# Designing a minibinder for a Bacteroidia acyl carrier protein

The target was an acyl carrier protein from Bacteroidia.

Target sequence: MKYIENKFSRIFRYMGIFDHEIYSKASFKKDYEFNDFQFACLVFYIEKYFNVNISPEDYIHLDTVENTIEFVHCKLK

Starting binder: SKEEVEEKIKEVYEKYRKKIRELLEPFIDALEESGVSLTEVDRSPFKELEKDIEELLAKAKEAIAEIKEEAAAEQ

All structures and binding effects here were computed, and none was measured.

## Along the binder's first helix

The first mutant combined E6K, K10H and Y13F. Binder E6 and K10 had no steady target contact, while Y13 lay against target P56 and E57. Predicted binding was weaker than that of the starting design, which remained the current lead. F13 spread over target I54, S55, P56 and Y59, H10 packed on P56 and hydrogen-bonded to E57, and K6 grazed E57. A broader footprint was apparently not enough.

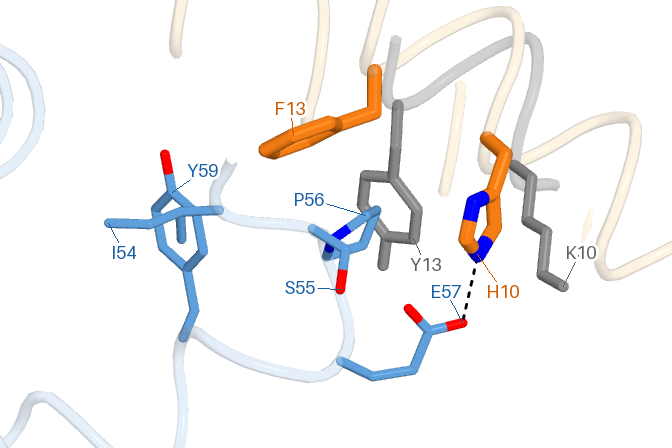
Y13F and K10H beside target I54, S55, P56, E57 and Y59, with old side chains gray, new ones orange and target residues blue. Here and below, any dashes link polar atoms that lie close in one sampled model; the text follows the consensus of the predictions, so the two can differ.

Next came R21F with E25K. Both original residues touched target F44, and R21 also formed a salt bridge with E47. Modelled association was disfavored relative to the current lead. F21 covered target V43, F44 and E47, and K25 stayed on F44. The lost salt bridge or the charge reversal at 25 could have been responsible.

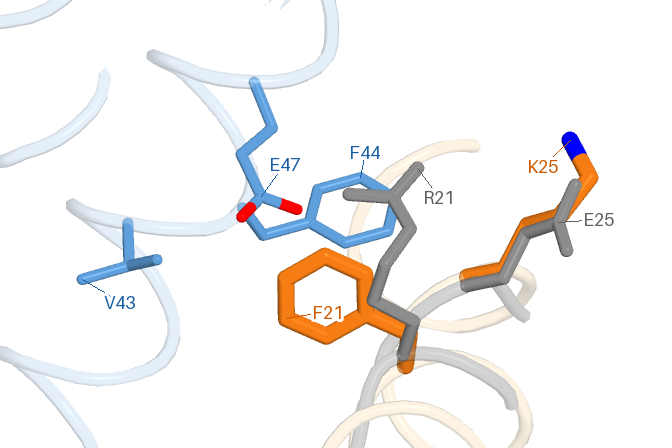
R21F and E25K with target V43, F44 and E47.

E25D and L57I changed binder residues resting on target F44 and D36, respectively. The pair appeared detrimental to predicted binding. Both replacements kept the same partners, so the contacts did not explain the drop.

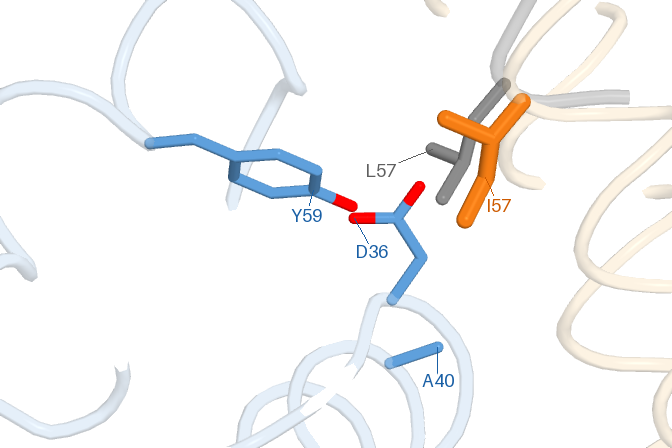
L57I with target D36, A40 and Y59.

## The second helix and the connecting loop

L49Y and L57Y replaced binder leucines that met target F37 and D36. Predicted affinity sank far below the current lead's. No reliable bound arrangement emerged, perhaps because one or both tyrosines were too bulky for these sites.

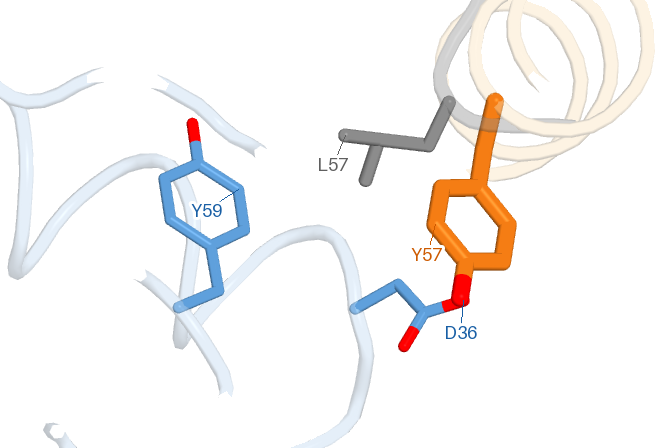
L57Y near target D36 and Y59, with the mutant laid onto the earlier design's pose.

R17K, I28L and V36I followed. Binder R17 salt-bridged target E47 and hydrogen-bonded to N53, I28 sat on C41, F44 and Y45, and V36 had no lasting contact. With these applied, binding was expected to weaken. K17 kept both polar links and added one to the target's I54 backbone, L28 kept the same partners, and I36 stayed unengaged. Binder Y13, R21 and L24 each lost some packing, however, suggesting that the first helix was seated less well.

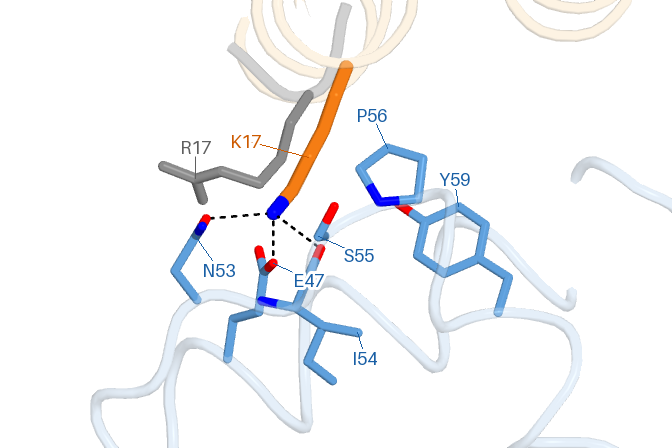
R17K with target E47, N53, I54, S55, P56 and Y59.

Another mutant carried E25F, E32V and L57R. Binder E25 touched target F44 and L57 touched D36, while E32 packed on Y14, Y45 and K48, salt-bridged K48 and hydrogen-bonded to Y49. Its computed binding was far weaker than the current lead's. It could not be placed confidently on the target. Valine cannot make the polar bonds of E32, a plausible cause among the three changes.

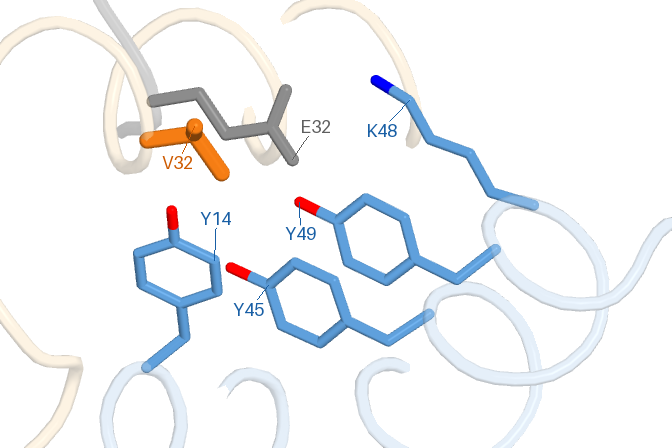
E32V with target Y14, Y45, K48 and Y49.

E32D, E54N and L57A altered that same glutamate, binder E54, which only brushed target N35 and D36, and the leucine on D36. Predicted association was heavily disfavored, again without a dependable pose. Aspartate keeps the charge but is one carbon shorter, so reach may have mattered at 32, although position 57 had changed in both mutants too.

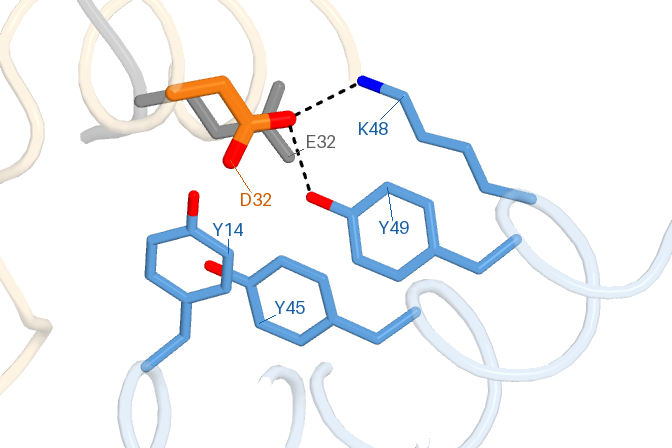
E32D with target Y14, Y45, K48 and Y49.

R21K and T39D changed the binder arginine on target F44 and E47 and a loop threonine on target G16. They appeared very detrimental to modelled binding. K21 retained the salt bridge and the F44 contact, and D39 still met G16. The contacts left so large a loss unexplained, though a carboxylate beside the target's backbone might have been costly.

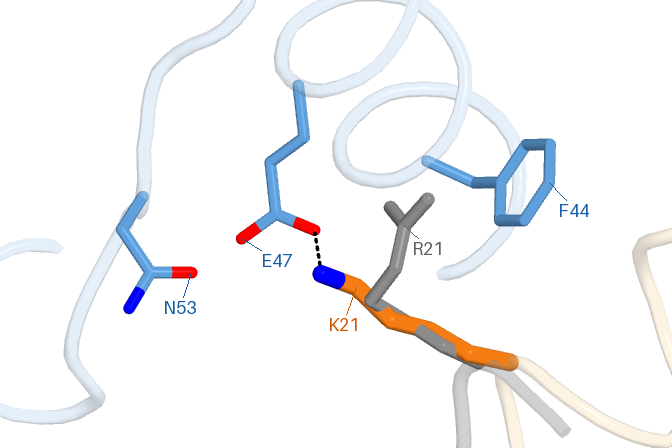
R21K with target F44, E47 and N53.

## Around target residues 53 to 59

Y13N and T39Q replaced the binder tyrosine on target P56 and E57 and the threonine on G16. Predicted affinity rose above the current lead's, and both substitutions were carried forward. N13 packed on target S55 and hydrogen-bonded to both the side chain and backbone of E57, while Q39 stayed on G16. Binder R17, R43 and A60 gained packing on target I54, Q38 and P56, respectively. A small polar residue probably suited this edge better than a ring, but Q39 may have contributed.

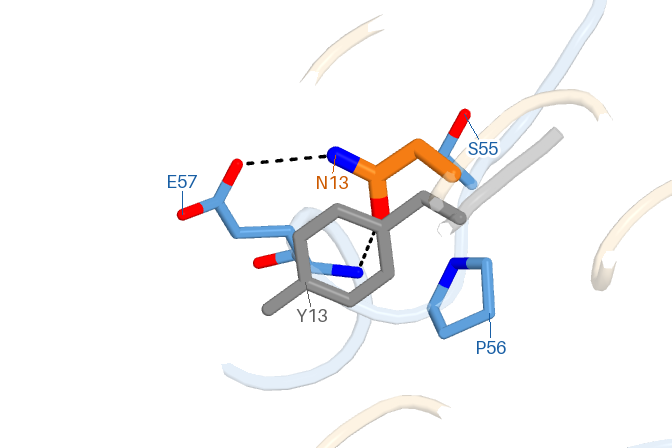
Y13N with target S55, P56 and E57.

R17A, L24K and L38F were then tried together. Binder R17 held target E47, N53 and I54, and L24 lay among F37, A40, C41 and F44. Binder L38 packed on target M15, Q38 and C41 and shared a backbone hydrogen bond with Y14. Binding was expected to weaken sharply, and no trustworthy complex was obtained. Removing a salt bridge, putting charge into a hydrophobic patch or crowding the loop could each have done it.

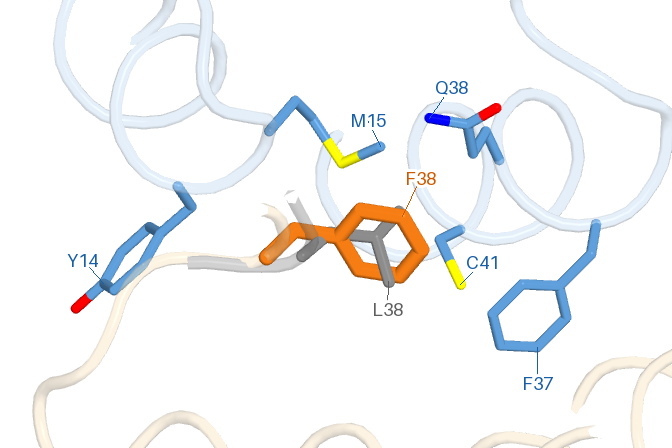
L38F with target Y14, M15, F37, Q38 and C41.

R17K returned alongside L31I and K68E. Besides the arginine on target E47 and N53, this changed binder L31, which skimmed Y45, and K68, which salt-bridged E57. Computed binding was much weaker than the current lead's. K17 kept its polar partners and I31 remained marginal, but E68 lost its contact and binder N13 lost both hydrogen bonds to target E57. Facing that glutamate with another negative charge probably hurt.

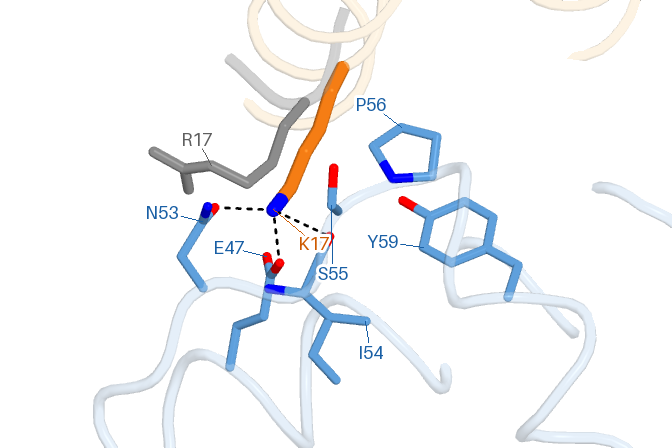
R17K with target E47, N53, I54, S55, P56 and Y59.

## The target's F37 to E47 face

R21N, L24I and I28F changed three binder residues around target F44. R21 also bridged to E47, L24 reached F37, A40 and C41, and I28 touched C41 and Y45. Modelled association was disfavored relative to the current lead. N21 made a hydrogen bond in place of the salt bridge, I24 lost target F37, and F28 lost C41. The new shapes seemed to fit this hydrophobic surface less completely.

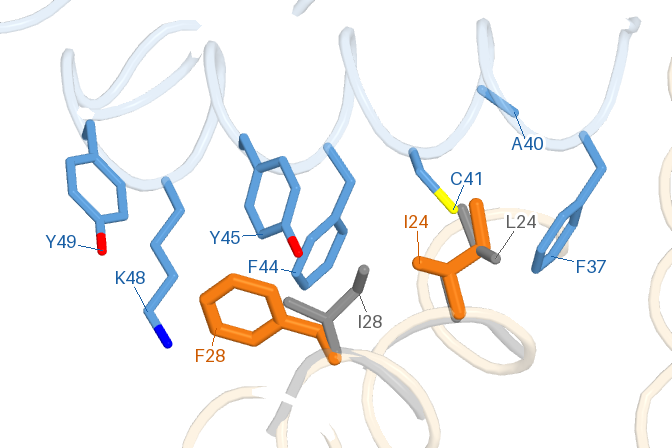
L24I and I28F with target F37, A40, C41, F44, Y45, K48 and Y49.

R17K and I28L were next paired alone, replacing the arginine on target E47, N53 and I54 and the isoleucine on C41, F44 and Y45. They appeared detrimental to predicted binding. L28 kept all three partners, whereas K17 kept its polar bonds but lost the packing on N53 and I54. That pointed toward lysine, which lacks arginine's broad, flat tip, without proving it.

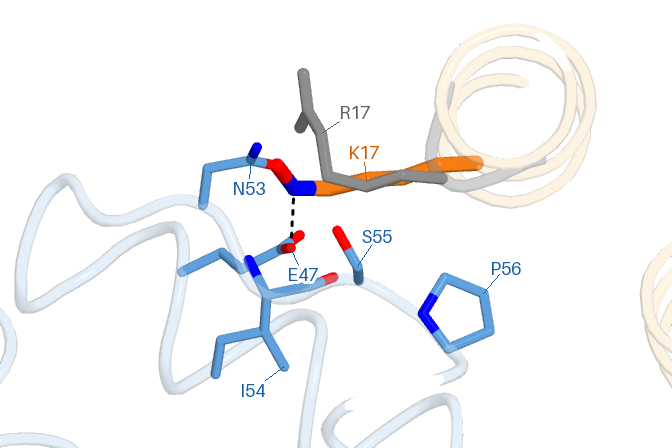
R17K with target E47, N53, I54, S55 and P56.

R17Y, F27T and R43L changed that arginine again, along with binder F27, on target F37 and C41, and R43, on Q38. Computed affinity fell far below the current lead's. Y17 moved to target P56 and Y59, T27 and L43 had no steady partners, and binder N13 lost its bonds to E57. Several anchors vanished together, which likely explained the size of the loss.

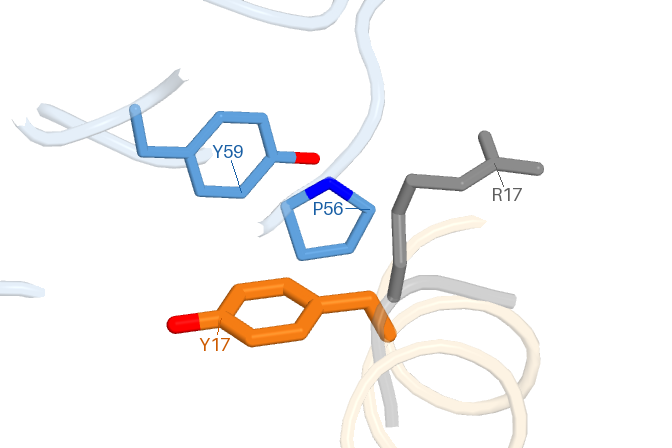
R17Y with target P56 and Y59, with the old binder laid onto the new pose.

K10H, R21F and I28L came next. Binder K10 had no steady partner, R21 met target F44 and E47, and I28 sat on C41, F44 and Y45. Binding was expected to strengthen, and this mutant became the current lead. F21 packed on target F44 and E47, L28 kept the same neighbors, and H10 stayed unengaged. Binder E32 gained a hydrogen bond to target Y14, and L57 reached P56. Aromatic packing on F44 may have helped, but each substitution had also appeared in a losing mutant, so the benefit seemed to depend on context.

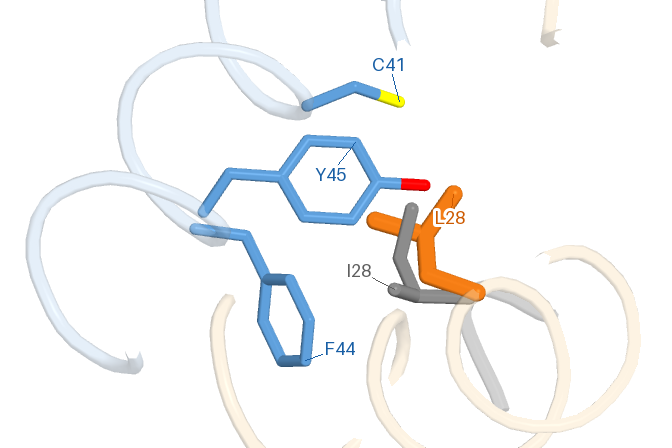
I28L with target C41, F44 and Y45.

## The rim of the interface

E6K, N13F and E25K changed the unengaged binder E6, the asparagine on target S55 and E57, and the glutamate on F44. Predicted binding was far weaker than the current lead's. F13 packed on target S55, P56 and Y59 without the E57 hydrogen bond, K6 grazed E57, and K25 stayed on F44. Binder H10 picked up P56 and E57, but R17 lost packing on N53, I54 and S55, suggesting that the ring displaced it.

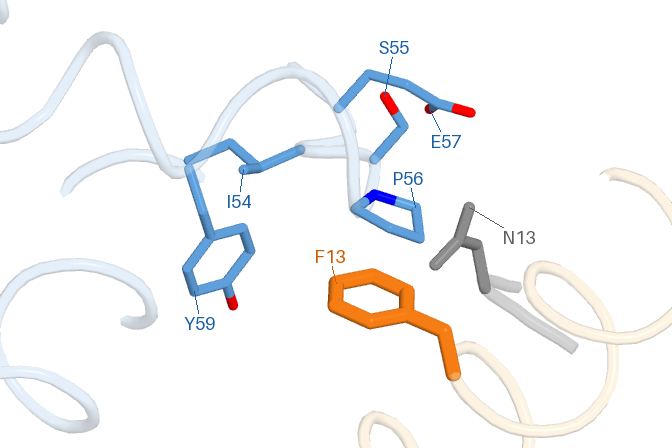
N13F with target I54, S55, P56, E57 and Y59.

L57A and K61R replaced a binder leucine now lying on target P56 and Y59 and a lysine with no steady contact. Modelled association was strongly disfavored. A57 touched target D36 instead and R61 salt-bridged it, while binder N13 lost S55 and E57. The binder seemed to have shifted, with the new bridge failing to repay the lost packing.

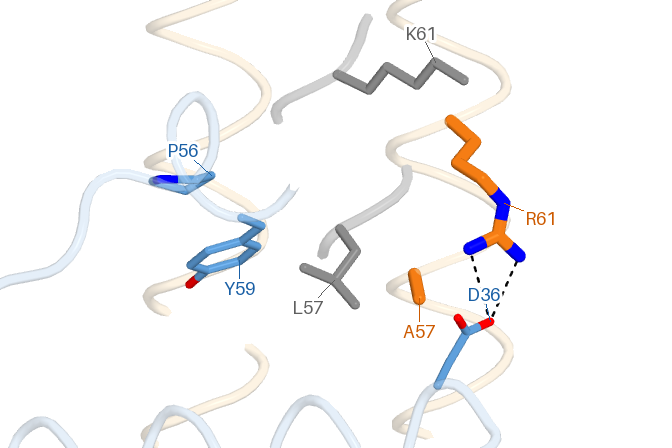
L57A and K61R with target D36, P56 and Y59.

E3A and F46Y changed a binder glutamate without target contacts and a loop phenylalanine on target F37. They appeared inconsequential for predicted binding and were not kept. A3 remained unengaged and Y46 still packed on F37, so the added hydroxyl was apparently tolerated.

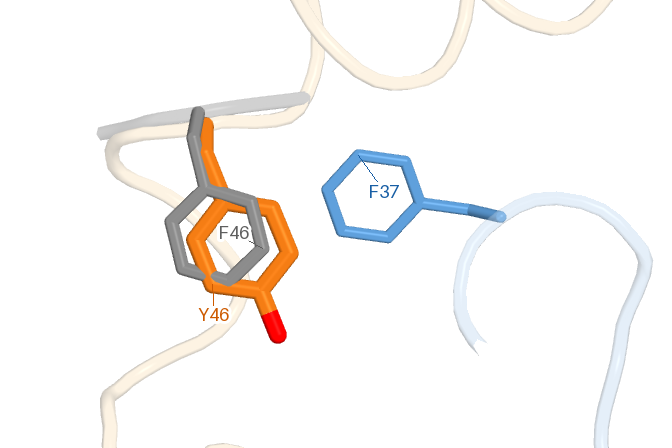
F46Y with target F37.

## The interface as a whole

The best design carried K10H, Y13N, R21F, I28L and T39Q. It had a confidently modelled interface and was predicted to bind far better than the start.

Final binder: SKEEVEEKIHEVNEKYRKKIFELLEPFLDALEESGVSLQEVDRSPFKELEKDIEELLAKAKEAIAEIKEEAAAEQ

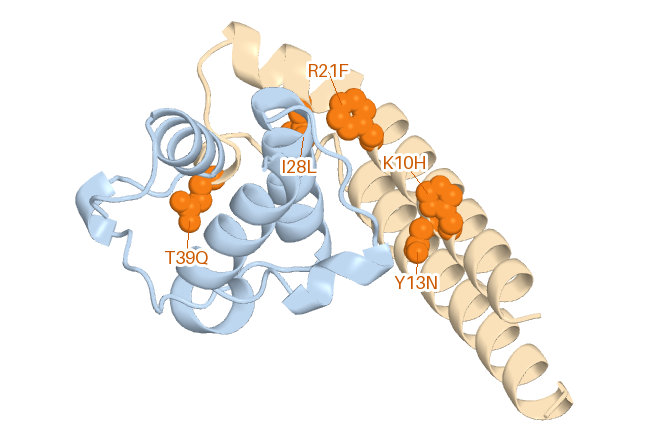
The final complex, with the target pale blue, the binder pale orange and side chains that differ from the start as orange spheres.

The predictions favored a hydrophobic center, with binder F21, L24 and L28 covering target F44 and its neighbors, and F27, F46, L49 and I53 surrounding target F37. Binder L38 held the loop against target Y14 and M15, and L57 rested on P56 and Y59.

Around that center, they favored well-matched polar side chains on the binder: arginine at 17 for target E47 and N53, glutamate at 32 for Y14, K48 and Y49, and asparagine at 13 and lysine at 68 for E57. Binder D29 also paired with target K48.

Every mutant that replaced binder R17, L24, E25, E32 or L57 fared worse, even with conservative swaps. The predictions also argued against phenylalanine at 13 and negative charge at 39 or 68. Since substitutions always came in groups, these preferences were inferences, and extra contacts alone did not guarantee better predicted binding.